# Side-chain replacements in a minibinder for an NLP1-9 GAF domain-containing protein

The target was an NLP1-9 GAF domain-containing protein from Planctomycetota.

Target sequence: MDSAKMLSTMEGICNQHGWHLGVFYLLEDDRLNCAGQETCIKNPHLRAYQEECKKYKFKKGVGVPGRVWQNQNYEWVNNVQNLDVSEYPRAAPAKTMGIKASLGVPYKQDGNFMGVMEFFNINKVECDSAMVQDIMKKCGG

Starting binder sequence: SKYHENFELNEEQKKYAVGMIKRILAKLKRLVKEYRESSEDSERREYLRREARRFLEELEAAAEFFEDKIDPKFIEKVEKILKKIRKILYN

Co-folded model of the target and the binder:
């Protein structure tokens, strides 16, 4: 995977669409692992959330990253504060850090699925289909 | 910045925040110890200083964010430790 291109894509999306934090879950064997790449546009405490994300490895179908991987399609969460651990394994740290809106998208390079990009906002954000389509396209969709 | 707006933690979330801060602080203390024990003017020492500075700044931001959300005595203790570590890493 070209990590520089991936990071540049993440940064561009965060800047263009106003996401406060971006993280990447790399597919390694049968798990999605947080690769440690992140972009924090605002709210320095969100960097601590990225550190917490490193503790989570997602099987296919588990959590937003696992469901995005399974379905090969985006998943929008209007407010993470409304989810429990069965739907959102990172619920405790996400709720504690004030995470509200979340978007997960499959990330591909040259048609190959590399992992899942996630974007977070501390405000509620309603799903905008034009924004999602732009993000999906930029992520290789 | 809106991270203080109408955001309150329940008891489970407060316990989690305390635990998280303690875990990150332990990692920072380990990096600072290794930094102080490392050879002067080495690449290893400069790497440890940069890493410790990143965790220090992260904890300072977290302490500010949680200042009015969890036990103020705990936050005061953390902030005193961070002040001492800042003097080590920036002087």
């Amino acid at each position: 995977m070209d990590s520089a291109k991936m990071l540049s894509t993440m940064e561009g999306i965060c800047n263009q669409h106003g996401w406060h934090l971006g993280v990447f879950y790399l597919l390694e064997d049968d798990r999605l692992n947080c690769a440690g790449q992140e972009t924090c546009i605002k709210n320095p405490h969100l960097r601590a959330y990225q550190e917490e994300c490193k503790k989570y490895k997602f099987k296919k179908g588990v959590g937003v990253p696992g469901r995005v991987w399974q379905n090969q399609n985006y998943e929008w969460v209007n407010n993470v504060q409304n989810l429990d651990v069965s739907e959102y394994p990172r619920a405790a740290p996400a709720k504690t850090m004030g995470i509200k809106a979340s978007l997960g998208v499959p990330y591909k390079q040259d048609g190959n699925f590399m992992g899942v990009m996630e974007f977070f906002n501390i405000n509620k954000v309603e799903c905008d289909s034009a924004m999602v389509q732009d993000i999906m396209k930029k992520c290789g969709g | 910045s809106k991270y203080h707006e109408n955001f309150e933690l329940n008891e489970e979330q407060k316990k989690y925040a305390v635990g998280m801060i303690k875990r990150i602080l332990a990692k920072l203390k380990r990096l600072v110890k290794e930094y102080r024990e490392s050879s002067e003017d080495s690449e290893r020492r400069e790497y440890l200083r940069r890493e410790a500075r990143r965790f220090l700044e992260e904890l300072e931001a977290a302490a500010e964010f949680f200042e009015d959300k969890i036990d103020p005595k705990f936050i005061e203790k953390v902030e005193k430790i961070l002040k001492k570590i800042r003097k080590i890493l920036y002087n």

All structures and binding outcomes here were computed, and none was measured.

## Step 1: F66Y

F66Y came out behind the starting design, the initial reference, in the prediction. F66, in binder helix 2, had packed against target T96 and M97, but the variant could not be placed reliably. Tyrosine's added hydroxyl may have been hard to accommodate in this largely nonpolar contact.

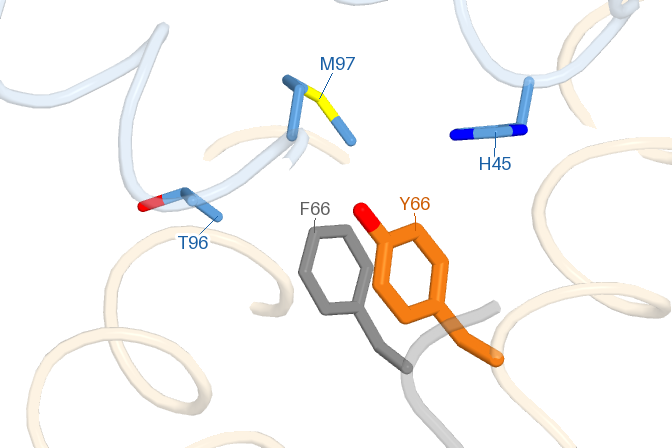
F66Y near target H45, T96 and M97, with the old side chain gray, the new one orange and target residues blue. Only one of the repeated predictions is pictured each time, with dashes for its possible hydrogen bonds; the text follows the consensus of the predictions, so the two can differ.

## Step 2: F65L

Replacing the binder's neighboring phenylalanine, F65L, was predicted to diminish binding. The ring had rested on target H45 and M97, and no dependable pose emerged without it. Leucine is also hydrophobic, which suggests that the ring's size or flat face mattered.

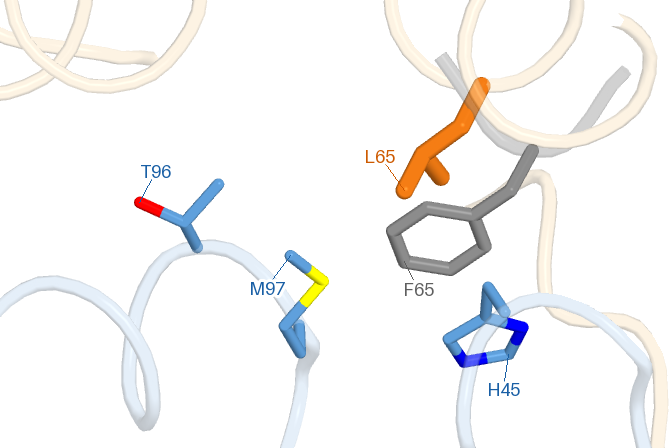
F65L near target H45, T96 and M97.

## Step 3: A17G

A17G, in binder helix 1, came out ahead in the prediction and became the reference. Alanine and glycine both only grazed target T96, so the contacts did not explain the gain, and glycine usually makes a helix less stable.

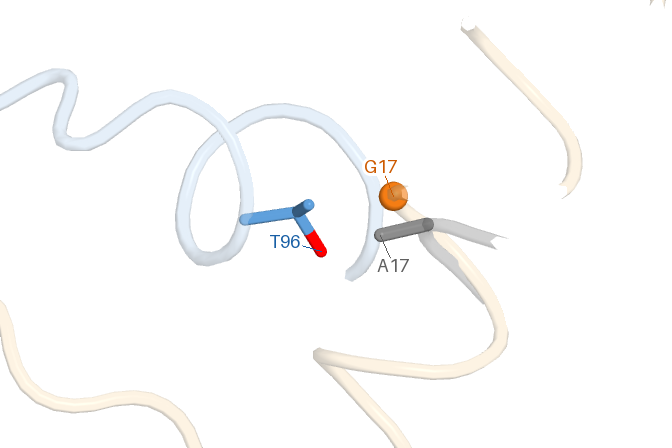
A17G near target T96.

## Step 4: F7K

F7K was predicted to diminish binding sharply. F7, in a binder loop, had lain against target G98, while the variant's placement was uncertain. Glycine leaves its backbone exposed to a flat ring, and flexible, charged lysine was probably a poor substitute.

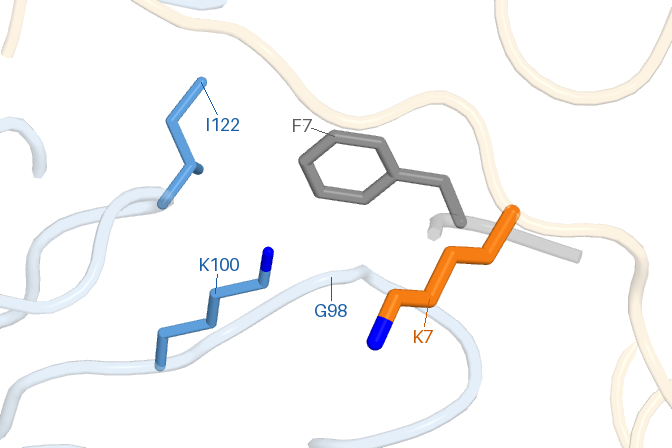
F7K near target G98, K100 and I122.

## Step 5: E5Q

The prediction put E5Q behind the reference. E5, in the same binder loop, had only brushed target K100, and the variant lacked a trustworthy pose. Glutamine keeps glutamate's shape without its charge, so a loose attraction to the lysine may have been lost.

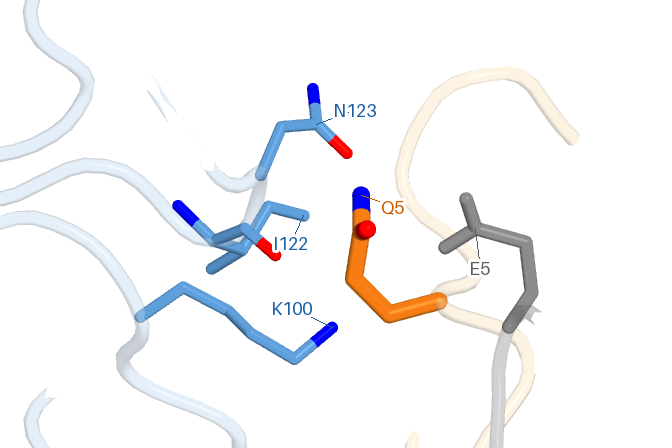
E5Q laid onto the earlier design's pose, near target K100, I122 and N123.

## Step 6: F65L

Made again, now alongside G17, F65L came out far behind in the prediction. Binder F65 had still covered target H45 and M97, and the leucine variant again found no reliable placement. The ring thus appeared to matter in both backgrounds.

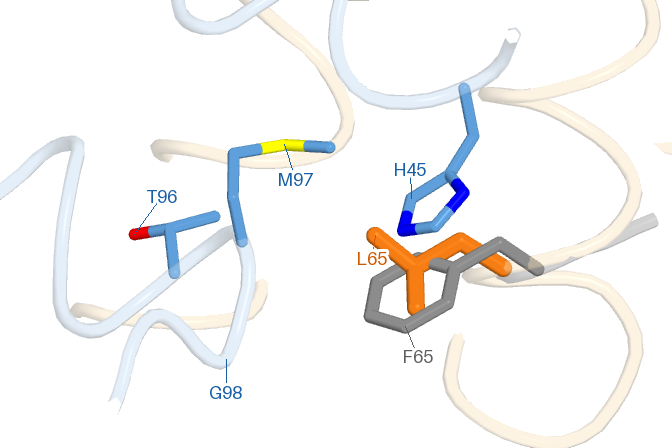
F65L laid onto the earlier design's pose, near target H45, T96, M97 and G98.

## Step 7: E5L

E5L was predicted to diminish binding greatly. Binder E5's marginal contact with target K100 gave way to an unresolved pose. Both glutamine and leucine removed the negative charge, a possible common cause, although so light a contact hardly explained a loss this large.

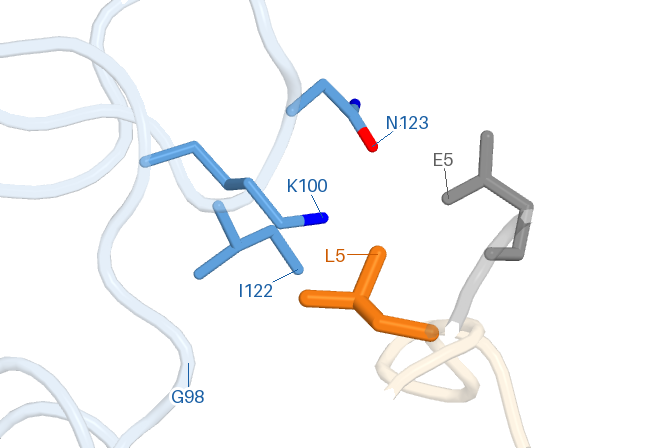
E5L laid onto the earlier design's pose, near target G98, K100, I122 and N123.

## Step 8: Q13I

Q13I, in binder helix 1, fell far behind in the prediction. Glutamine had skimmed target K95 and T96, and the variant could not be positioned with confidence. Isoleucine branches close to the backbone and cannot hydrogen-bond through its side chain, and either property may have suited this polar edge poorly.

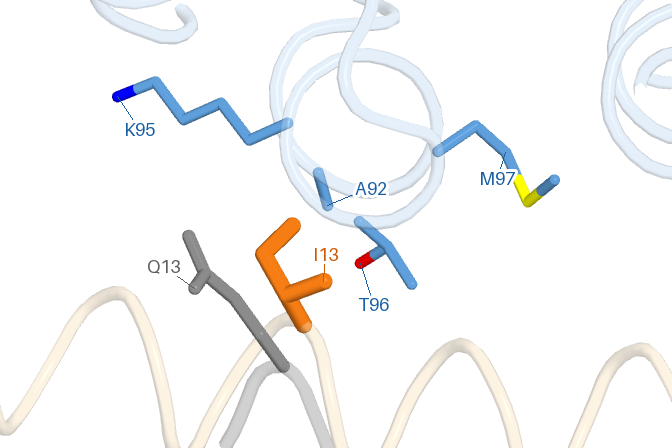
Q13I laid onto the earlier design's pose, near target A92, K95, T96 and M97.

## Step 9: L9Y

A large drop in binding was predicted for L9Y. Binder loop residue L9 had lightly touched target K95 and T96, but tyrosine left the pose in doubt. There may have been too little room for a rigid ring.

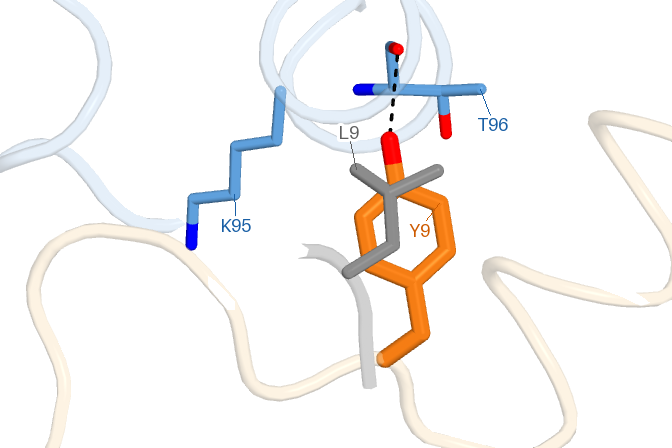
L9Y near target K95 and T96.

## Step 10: I24F

I24F, in binder helix 1, was predicted to boost binding greatly and became the reference, carrying G17 with it. Isoleucine had packed on target A48, whereas phenylalanine reached both A48 and R47. Nearby, binder K27 began packing against target E51 as binder F55 lost that contact. Alanine's small side chain leaves space on a helix surface, which the larger ring plausibly filled while meeting the arginine's hydrocarbon stem.

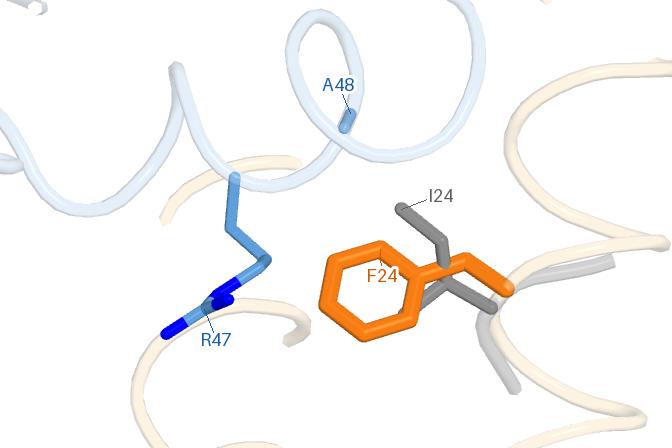
I24F near target R47 and A48.

## Step 11: F55A

F55A came out far behind the new reference in the prediction. F55, in binder helix 2, had by then settled against target R47, and alanine made no lasting target contact. Packing was also lost between binder M20, F24 and K27 and target T96, R47 and E51, respectively, while binder E58 came near the like-charged target E51. The ring probably supported its neighbors as well as touching the target.

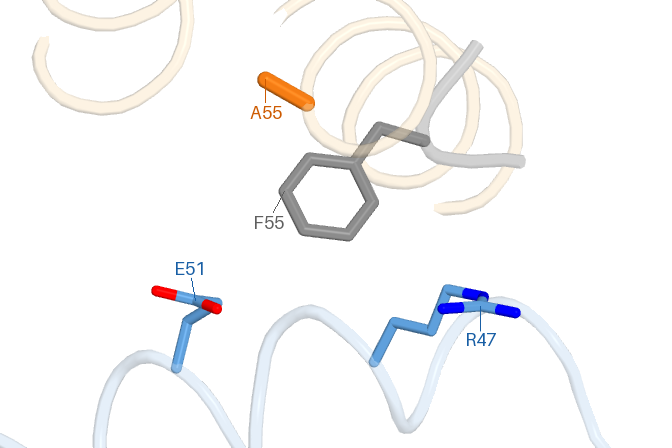
F55A near target R47 and E51.

## Step 12: Y16K

Y16K was predicted to diminish binding severely. Y16, in binder helix 1, had hydrogen-bonded to target E52 and packed on A92 and P93, and the variant had no credible pose. Lysine could in principle pair with E52, but it lacks the aromatic face that fits well against proline, a likely reason for the loss.

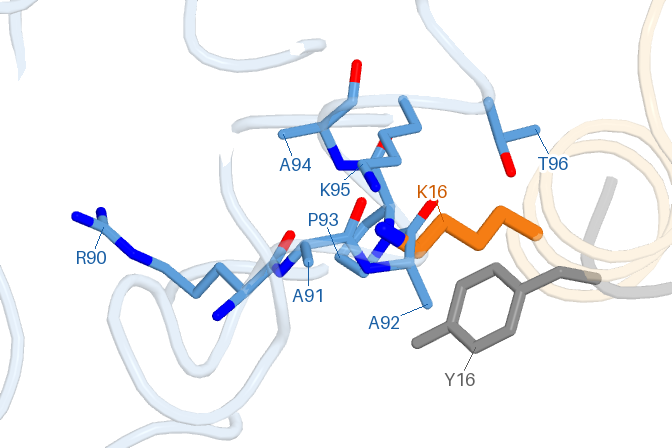
Y16K laid onto the earlier design's pose, near target residues R90 through T96.

## Step 13: A61Q

The prediction placed A61Q far behind. A61, in binder helix 2, had nestled against target P44 and H45, while the glutamine variant could not be seated reliably. Where helices approach this closely, a longer side chain could push them apart.

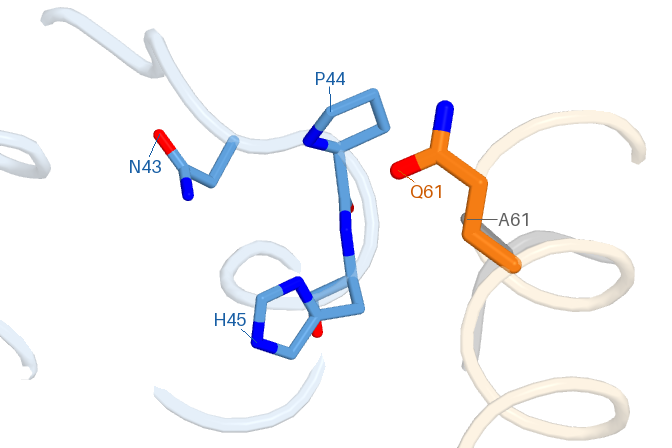
A61Q laid onto the earlier design's pose, near target N43, P44 and H45.

## Step 14: A62K

For A62K, the predicted loss of binding was large. Binder A62 had packed against target H45, and lysine left the arrangement uncertain. Crowding or burial of a charge could have been responsible, and this replacement did not distinguish them.

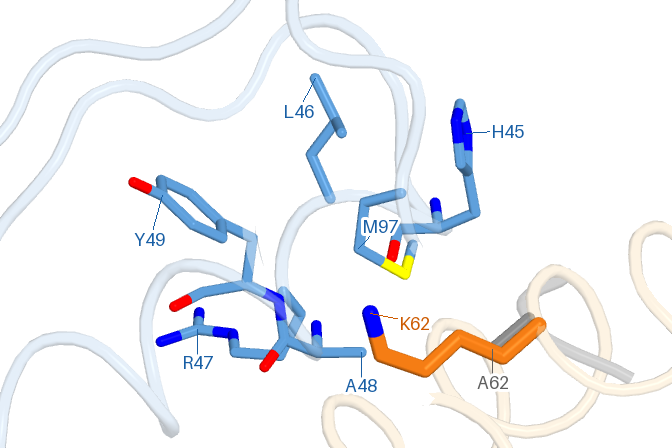
A62K laid onto the earlier design's pose, near target residues H45 through Y49 and M97.

## Step 15: K27H

K27H, in binder helix 1, came out far behind in the prediction. Lysine had packed on target E51 and formed a salt bridge with it, despite the like-charged target K54 nearby. Histidine, shorter and mostly neutral, kept no consistent target contact, suggesting that lysine's reach and charge had been useful.

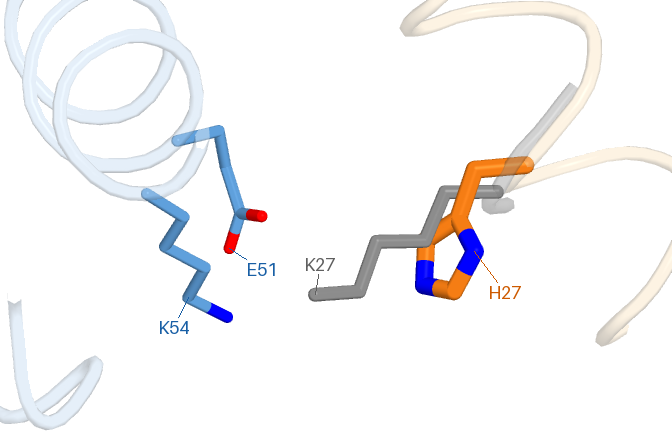
K27H near target E51 and K54.

## Step 16: L9F

L9F was predicted to diminish binding markedly. In this reference, binder L9 packed on target T96, but phenylalanine yielded no dependable pose. Since tyrosine had also fared badly, the ring's bulk or shape was a likelier obstacle than the hydroxyl.

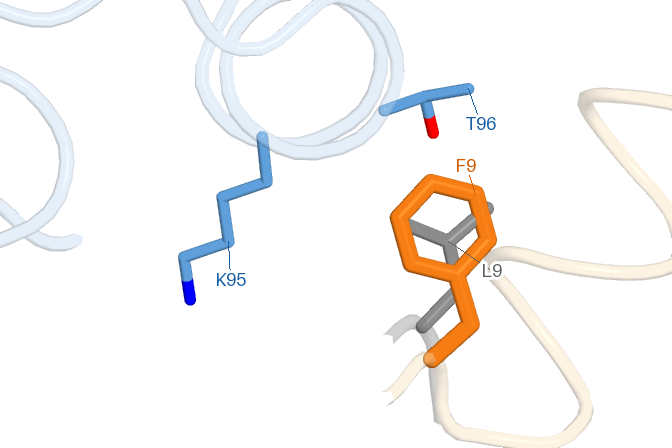
L9F near target K95 and T96.

## Step 17: F7Y

F7Y trailed far behind in the prediction. Binder F7 had still rested on target G98, and the variant's placement was unclear. Tyrosine kept the ring that lysine had removed, yet both added polarity, so the site appeared to prefer a wholly nonpolar side chain.

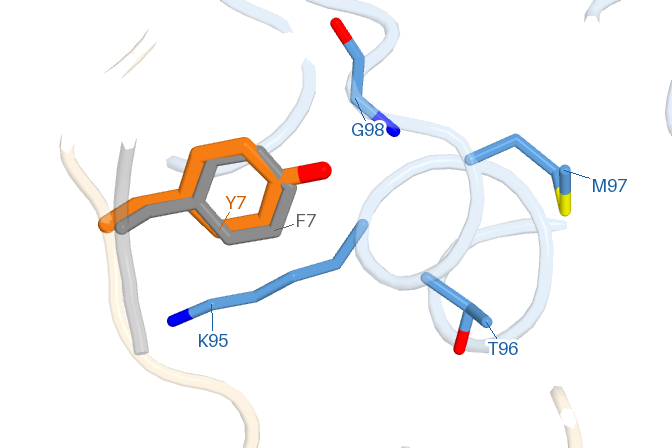
F7Y near target K95, T96, M97 and G98.

## Step 18: E58I

E58I, in binder helix 2, was predicted to boost binding and became the reference, retaining G17 and F24. Glutamate had packed on target P44 and R47 and formed a salt bridge with R47. Isoleucine instead packed on R47, A48 and E51.

The surroundings shifted too. Binder F24 exchanged target R47 for E51 and E52, and binder R54 formed a salt bridge with E51. Binder M20 and K27 stopped packing on target T96 and E51, respectively. Nonpolar contact around A48, together with the new charge pair, probably outweighed these losses and the broken bridge to R47.

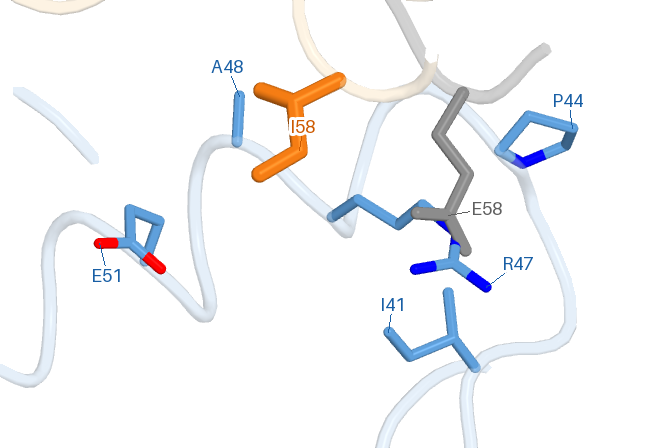
E58I near target I41, P44, R47, A48 and E51.

## Step 19: E57L

E57L came out about level in the prediction, and the reference kept E57. At this position in binder helix 2, glutamate and leucine alike only grazed target R47, apparently too lightly for their different chemistry to matter.

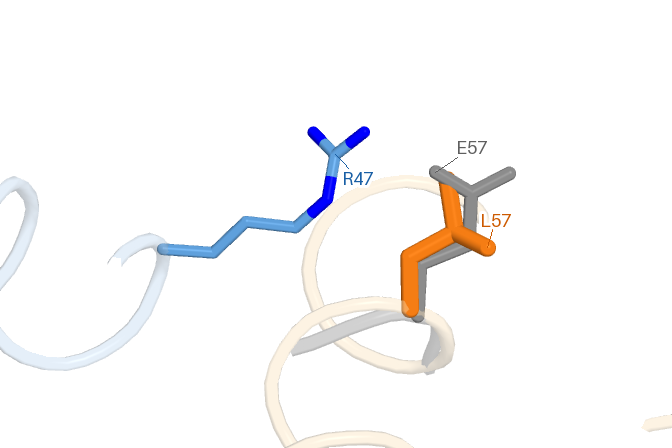
E57L near target R47.

## The resulting design

The best design combined A17G, I24F and E58I. It came out far ahead of the starting binder in the prediction, with a confidently modelled interface.

Final binder sequence: SKYHENFELNEEQKKYGVGMIKRFLAKLKRLVKEYRESSEDSERREYLRREARRFLEILEAAAEFFEDKIDPKFIEKVEKILKKIRKILYN

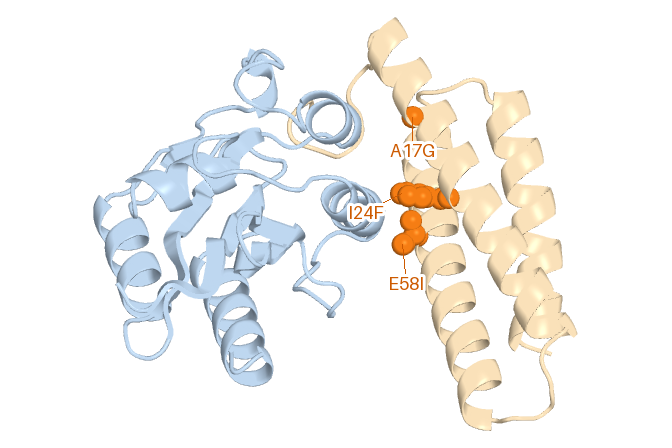
The whole final complex, with the target pale blue, the binder pale orange and side chains that differ from the start as orange spheres.

## What this target wants from a binder

The predictions favored broad nonpolar packing around target A48 and the stems of R47, E51 and E52, supplied by binder F24 and I58 alongside M20 and F55. They also favored phenylalanine at binder positions 65, 66 and 7, covering target H45 and T96 through G98. Binder Y16 suited its site by combining a ring against target A92 and P93 with a hydrogen bond to E52.

Positive binder side chains complemented the target's acidic residues. R23 paired with target E52 and R54 with target E51 in the final model, though neither was varied, and lysine was preferred to histidine at binder position 27 in an earlier reference. Elsewhere on the binder, the predictions favored small residues at 61 and 62 facing target P44 and H45, glycine at 17, and the original E5, L9 and Q13.

The changes to avoid, by these predictions, were removing the interface rings, adding hydroxyls at binder positions 7 or 66, placing long polar side chains at 61 or 62, and putting a ring at 9. Added hydrophobicity paid off around target A48, but brought no predicted benefit at the peripheral positions tried.